# Substitutions in a minibinder against glyoxalase domain-containing protein 5

The target is glyoxalase domain-containing protein 5 from Cunninghamellaceae, or possibly one domain of it: MKPVIKGLDHIVITVSNIKRSCSWYETMLGMNTQTFISPSDPSKTRVALLFGDQKINLHEKDMRVNPMAQHPLPGSTDLCFYTDQPVSHILKHWQNSISTNQDLCNAGRPLVLENDQHIVQRTGAHGSLTSIYIYDPDGNLIEVANRQV

The starting design is an 88-residue minibinder: GEEEEVESLPVEYEREGGKRRLLIALFRVKDDDGKDEYYVELSWKDIDDDDDDDDDNEFSNRSEVSKAQFKQDRAALKKHKAKLEASQ

The site includes target strand residues T33, Q34, T35 and V47, with helical I18, K19 and C22 nearby. It also takes in a target loop running from I37 through P42 to T45, and the target's acidic E60 and D62. The binder meets this surface mainly with four strands and a helix. Below, residues belong to the binder unless labelled as the target's.

All structures and effects here come from computation, not experiment.

## I24→E

I24, on strand 2, rests against target I37 and T45. The predicted effect of I24→E on binding is strongly negative, so the starting design stays. The variant has no reliable bound model. The likely problem is the cost of stripping water from a carboxylate beside a hydrophobic side chain.

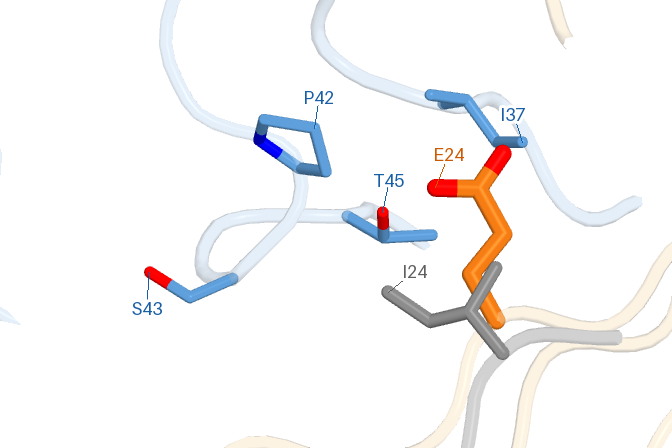
I24→E overlaid on the earlier pose, with the old side chain gray, the new one orange, and target I37, P42, S43 and T45 blue. Each close-up shows one of several predicted models, with close polar atoms joined by dashes; the discussion ignores those that don't recur across predictions.

## F59→G

On strand 4, F59 sits among target I18, K19, C22 and V47. If F59→G is tested, it is expected to come out far behind the starting design. No convincing complex emerges. Glycine presumably leaves this patch uncovered and may also loosen the strand.

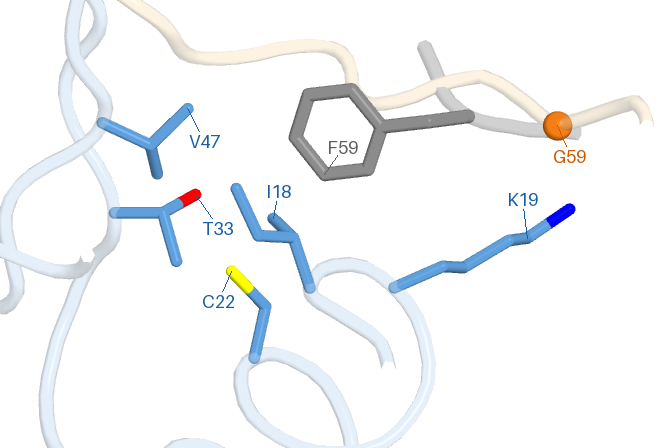
F59→G beside target I18, K19, C22, T33 and V47.

## E16→Q, E58→P and A76→H

Loop residue E16 lies near the like charge of target D62, loop residue E58 grazes target K19, and helical A76 just reaches target P39 and P42. With all three substitutions, predicted binding is greatly diminished, and the variant is dropped. Its placement is uncertain, so the contacts cannot say whether a constrained loop, a bulkier helix residue or something else is responsible.

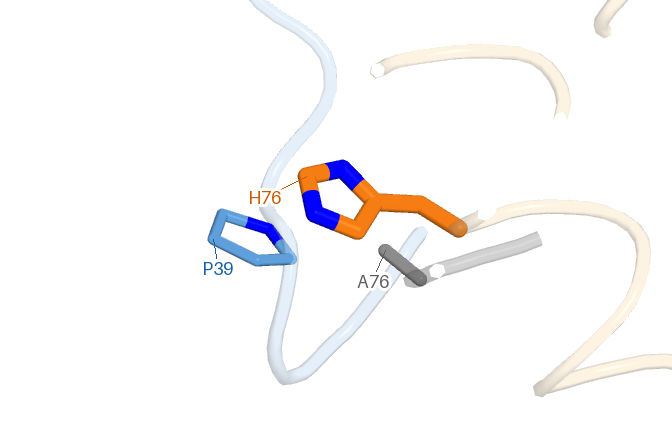
A76→H next to target P39.

## V40→D, W44→Q and S63→L

On strand 3, V40 contacts target T35 and I37, and W44 contacts target I18. S63, on strand 4, touches target Q34 and hydrogen-bonds to the backbone of target T35. In the modelling, this combination appears to compromise binding severely and is discarded. There is no dependable pose, but burying a charge, removing an aromatic ring and losing a hydroxyl could each contribute.

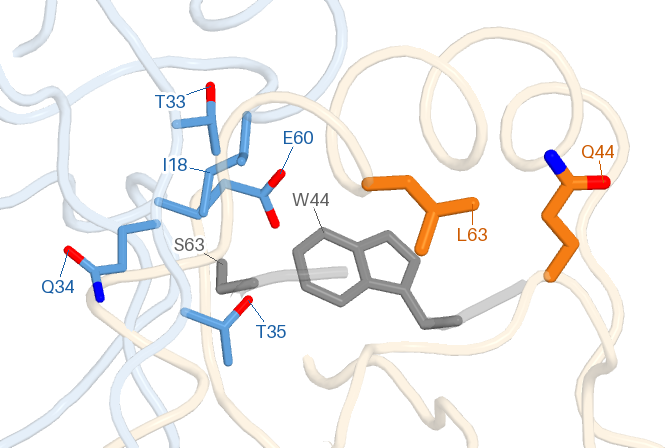
S63→L and W44→Q overlaid on the earlier pose, with target I18, T33, Q34, T35 and E60.

## I24→T and N61→R

I24 touches target I37 and T45, while N61, on strand 4, hydrogen-bonds to target T33 and T35. Engineered into the starting design, the pair is predicted to preserve binding, and is not adopted.

T24 keeps only the contact with target I37. R61 still touches target T33 and trades its hydrogen bonds for a salt bridge to target E26. Uncharged and branched like isoleucine, threonine plausibly fits position 24 better than glutamate, although R61 could be masking a cost.

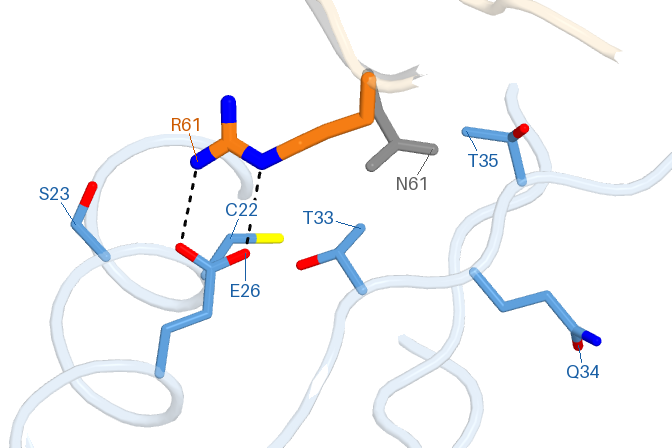
N61→R with target C22, E26 and T33 to T35.

## V11→F and H80→F

V11, on strand 1, contacts target S43, and H80, on the helix, contacts target P42. Should both substitutions be made, recognition of the target is predicted to improve. This becomes the best design so far.

Both phenylalanines lie against target P42. Aromatic faces pair well with proline rings, a plausible reason for the gain, though neither substitution is isolated. Elsewhere, Y13 picks up target S43 and W44 picks up target V47, while I24, V40 and F59 give up some contact.

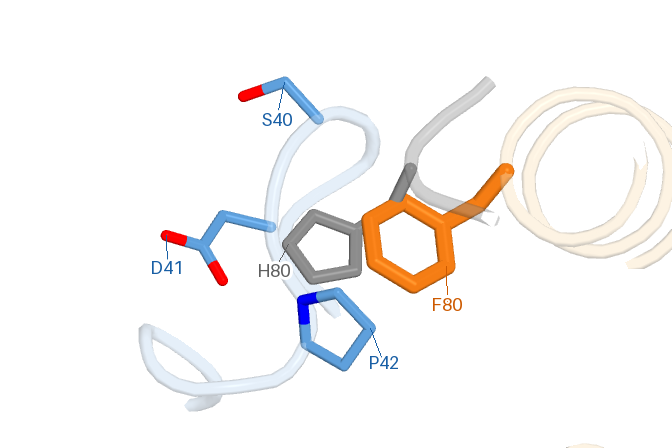
H80→F beside target S40, D41 and P42.

## V40→Y, W44→N and V65→L

V40 now touches target I37, W44 spans target I18 and V47, and loop residue V65 brushes target Q34. The computed effect on binding is strongly negative, and nothing is kept. The binder cannot be placed reliably. Tyrosine may crowd position 40, or asparagine may be too small and polar to replace tryptophan.

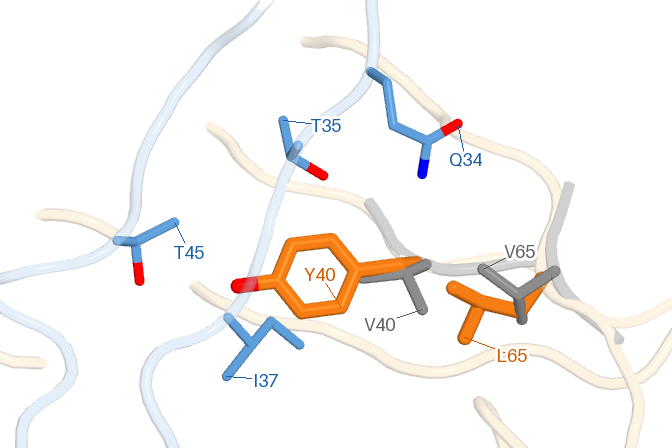
V40→Y and V65→L overlaid on the earlier pose, with target Q34, T35, I37 and T45.

## E58→S

In the current model, E58 forms a salt bridge with target K19. If tested, E58→S is expected to come out level with the best design so far, which stays unchanged. Serine only skims the lysine. The bridge seems to be worth little, as is common where water competes for both charges.

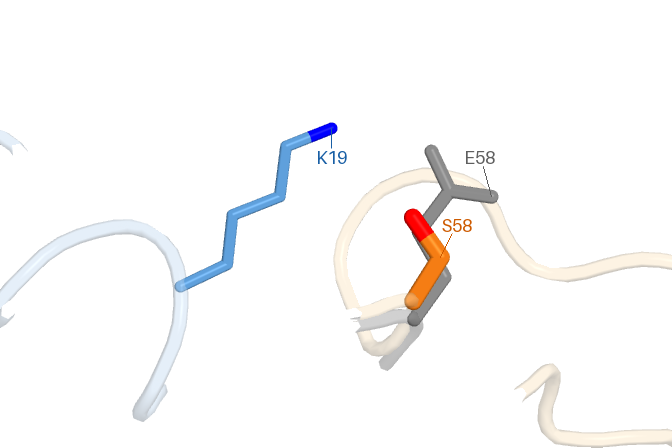
E58→S next to target K19.

## R15→Q and F59→K

R15, on strand 1, pairs with target D62, and F59 contacts target I18, K19 and V47. In the double mutant, predicted binding is sharply diminished, so it is set aside. No trustworthy complex results. Lysine at 59 would put a positive charge on a hydrophobic patch beside target K19, though losing the charge of R15 may matter too.

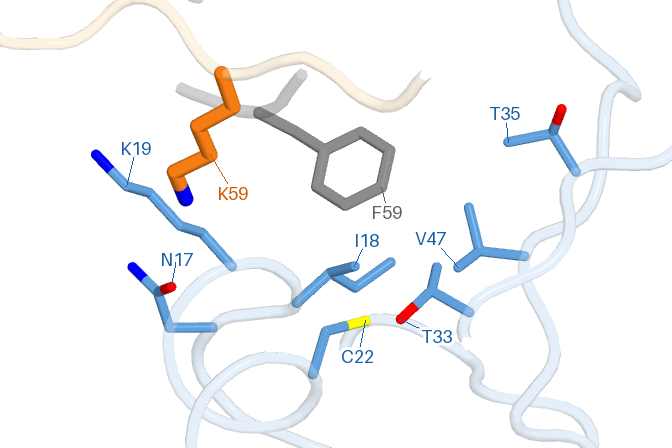
F59→K overlaid on the earlier pose, among target residues including I18, K19, C22 and V47.

## F80→L

F80 leans on target P42. By the calculations, F80→L appears to be neutral, and phenylalanine stays. Leucine reaches target P39, S40 and P42, which suggests that a sizeable hydrophobic side chain is enough here, aromatic or not.

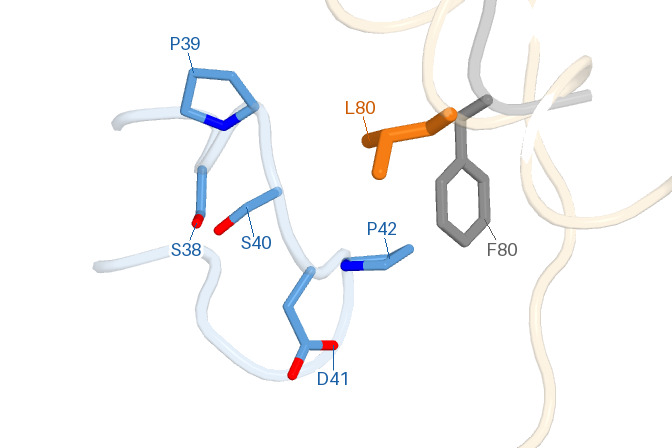
F80→L along the target loop from S38 to P42.

## E16→P, E58→S and A76→T

E16 sits near acidic target D62, E58 pairs with target K19, and A76 touches target P39. Engineered into the best design so far, these substitutions tighten predicted binding, and all three are carried forward.

P16 rests against target D62, S58 grazes target K19, and T76 stays on target P39. F80 also reaches that proline, while V40 regains target T35 and F59 regains target C22. Since E58→S alone is neutral, the gain probably involves position 16, position 76 or both. Relief of charge repulsion at 16 is a reasonable guess.

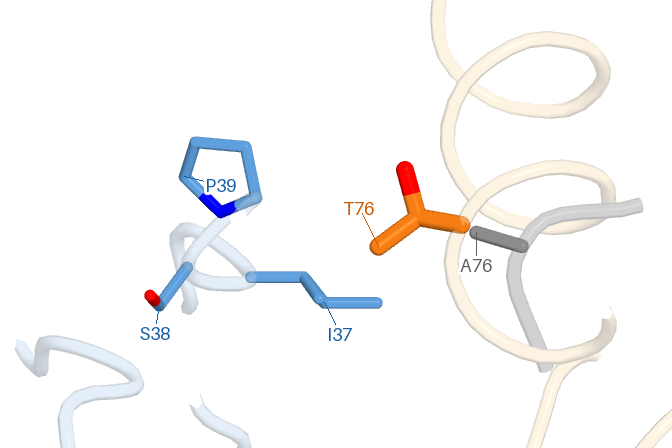
A76→T beside target I37, S38 and P39.

## F59→P

F59 again covers target I18, K19, C22 and V47. Should F59→P be made, recognition is expected to deteriorate badly, so F59 stays. The model settles on no credible arrangement. Proline removes both the aromatic ring and a backbone NH, so, as with glycine, lost packing and a disturbed strand are both plausible.

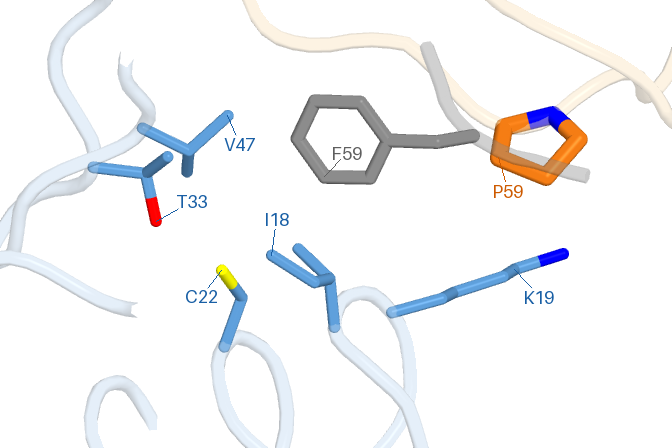
F59→P overlaid on the earlier pose, with target I18, K19, C22, T33 and V47.

## D56→M and L77→F

The backbone of loop residue D56 hydrogen-bonds to target N17, and helical L77 contacts target I37. The modelled effect on binding is negative, and the pair is dropped.

M56 hardly meets target N17. F77 adds target P42 to its contacts, but Y13 loses target S43, W44 loses target V47 and F80 loses target P39. The larger ring may shift its neighbours, or the lost hydrogen bond may be the cost.

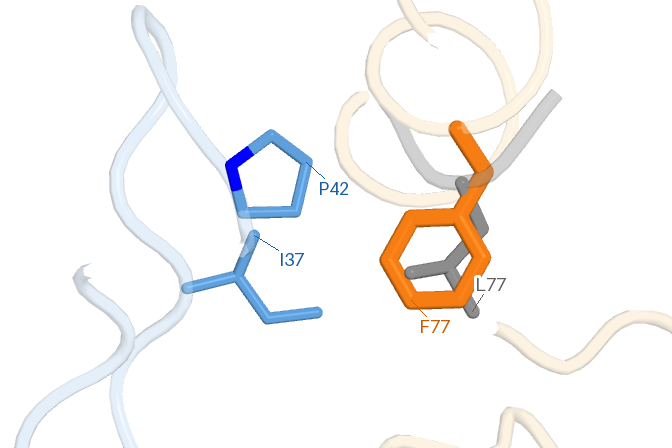
L77→F with target I37 and P42.

## F11→I and R20→Y

F11 lies against target P42, and R20, on strand 2, forms a salt bridge with target E60. If tested, this variant is predicted to fall far behind the best design so far. Its bound position is unresolved. Losing the ring on proline, the charge pair or both could explain that.

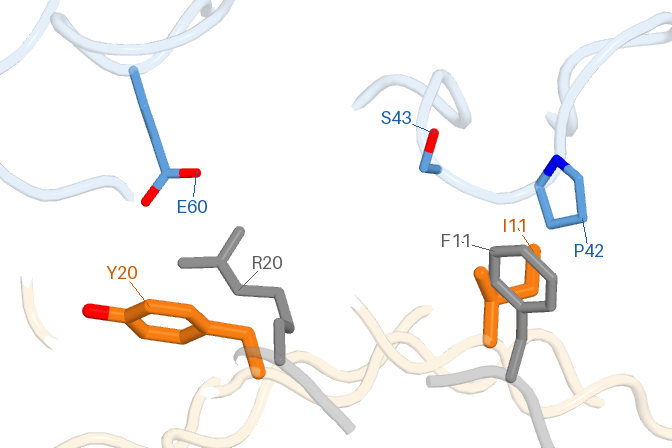
F11→I and R20→Y overlaid on the earlier pose, with target P42, S43 and E60.

## L22→W, L26→F and L42→Y

On strand 2, L22 grazes target P42 and L26 grazes target I37. L42, on strand 3, contacts target T35 and T45. With three aromatics installed, computed binding is greatly diminished, and the leucines stay.

W22 reaches target P42 and S43, Y42 adds target I37, and F26 makes no consistent contact. Meanwhile, L9 loses target P42, I24 loses target I37 and V40 loses target T35. The extra bulk seems to displace existing packing.

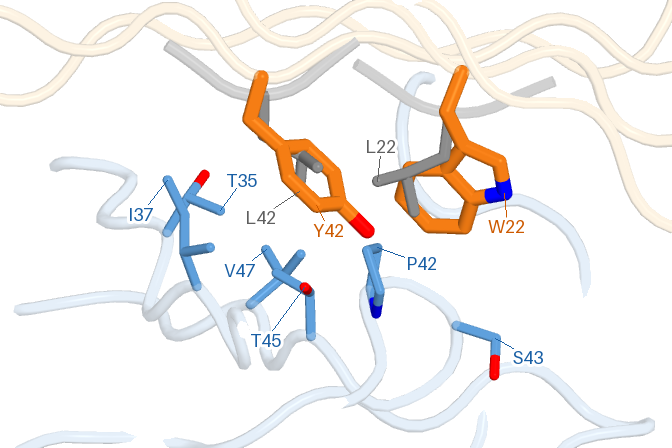
L42→Y and L22→W with target T35, I37, P42, S43, T45 and V47.

## L22→P, L42→M and D73→A

L22 just reaches target P42, L42 meets target T35 and T45, and helical D73 touches target I37. In the modelling, this set appears to compromise binding severely and is discarded. There are no reliable contacts to inspect. Proline within strand 2 could disrupt the sheet, but the other substitutions cannot be cleared.

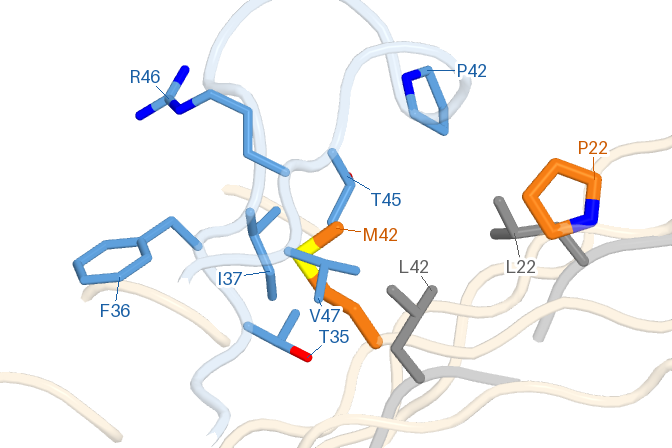
L42→M and L22→P overlaid on the earlier pose, with target residues including T35, I37, P42 and T45.

## W44→M

W44 covers target I18 and V47. Engineered into the best design so far, W44→M loosens predicted binding, so tryptophan stays. Methionine only brushes target I18, and new polar contacts elsewhere, including a salt bridge from R15 to target D62, do not make up the difference. The broad indole ring probably supplies coverage that a slender hydrophobic chain cannot.

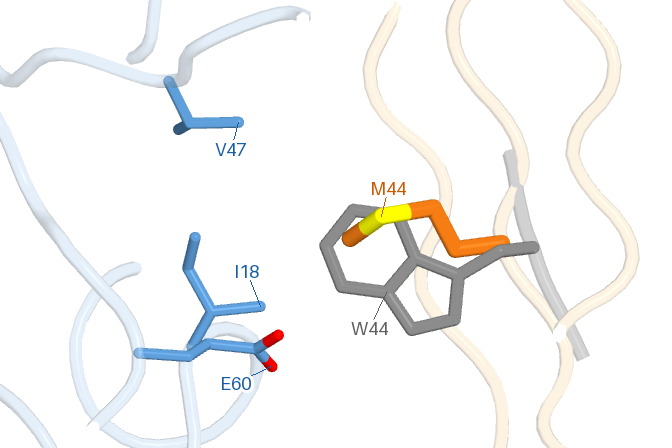
W44→M beside target I18, V47 and E60.

## R20→Q and L26→V

R20 pairs with target E60, while L26 lightly touches target I37. Should both substitutions be made, recognition is predicted to deteriorate greatly, and neither is kept.

Q20 has no stable target partner, whereas V26 grazes target I37 as leucine does. W44 and F80 also lose some contact. The missing salt bridge is the leading suspect, consistent with the R20→Y variant, although neither variant changes R20 alone.

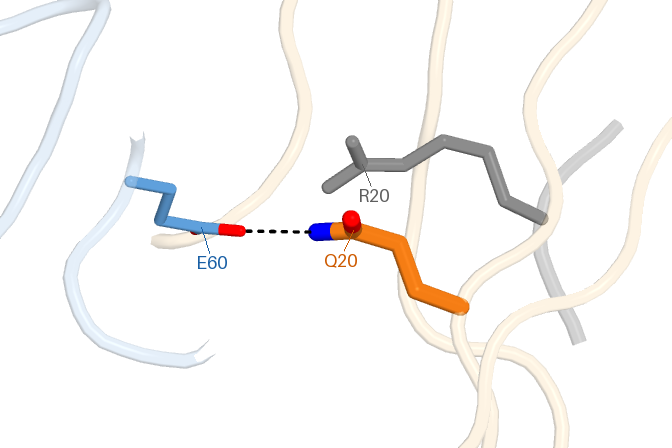
R20→Q next to target E60.

## E64→P

E64, on strand 4, makes only glancing contact with target Q34. The predicted effect of E64→P on binding is positive, and it is carried forward. The backbone of P64 hydrogen-bonds to target Q34. Position 64 is at the strand's end, where proline may hold the backbone in a useful orientation without breaking the sheet.

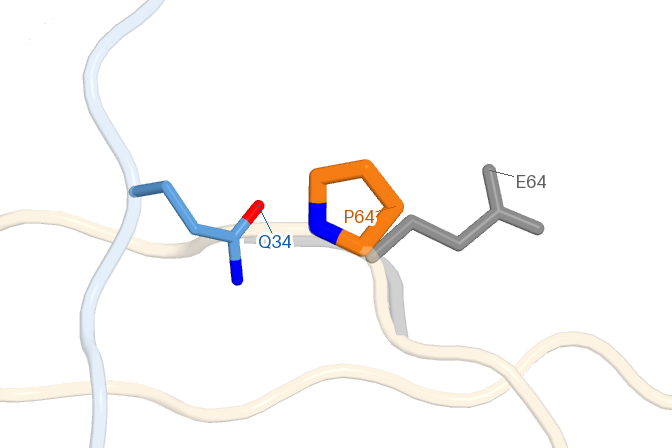
E64→P next to target Q34.

## What this target wants from a binder

The best design overall carries V11→F, E16→P, E58→S, E64→P, A76→T and H80→F. Its interface is modelled with confidence, and it is predicted to bind far better than the start.

Its sequence is: GEEEEVESLPFEYERPGGKRRLLIALFRVKDDDGKDEYYVELSWKDIDDDDDDDDDNSFSNRSPVSKAQFKQDRATLKKFKAKLEASQ

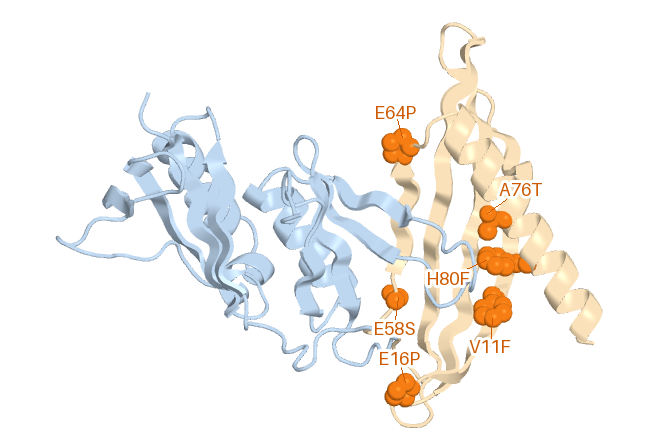
The whole final complex, with the target pale blue, the binder pale orange and side chains that differ from the start as orange spheres.

The predictions favor large aromatics over target I18 and V47. F59 and W44 have the clearest support, since replacing either alone lowers predicted binding. Around target T35, I37 and T45, they favor moderately sized, uncharged side chains such as I24, V40 and L42.

Against the target's P39 to P42 loop, they favor hydrophobic coverage from F11 together with phenylalanine or leucine at 80. T76 also sits here, though its own contribution is unknown. Near target E60 and D62, they favor keeping R20 and having an uncharged residue at 16, both inferred from combined substitutions. Proline at 64 suits the edge by target Q34, while the salt bridge to target K19 looks dispensable.

The predictions argue against charges in the hydrophobic patches, several bulky additions to the sheet at once, and glycine or proline at 59. New contacts alone are a poor guide, so check what a substitution costs its neighbours as well.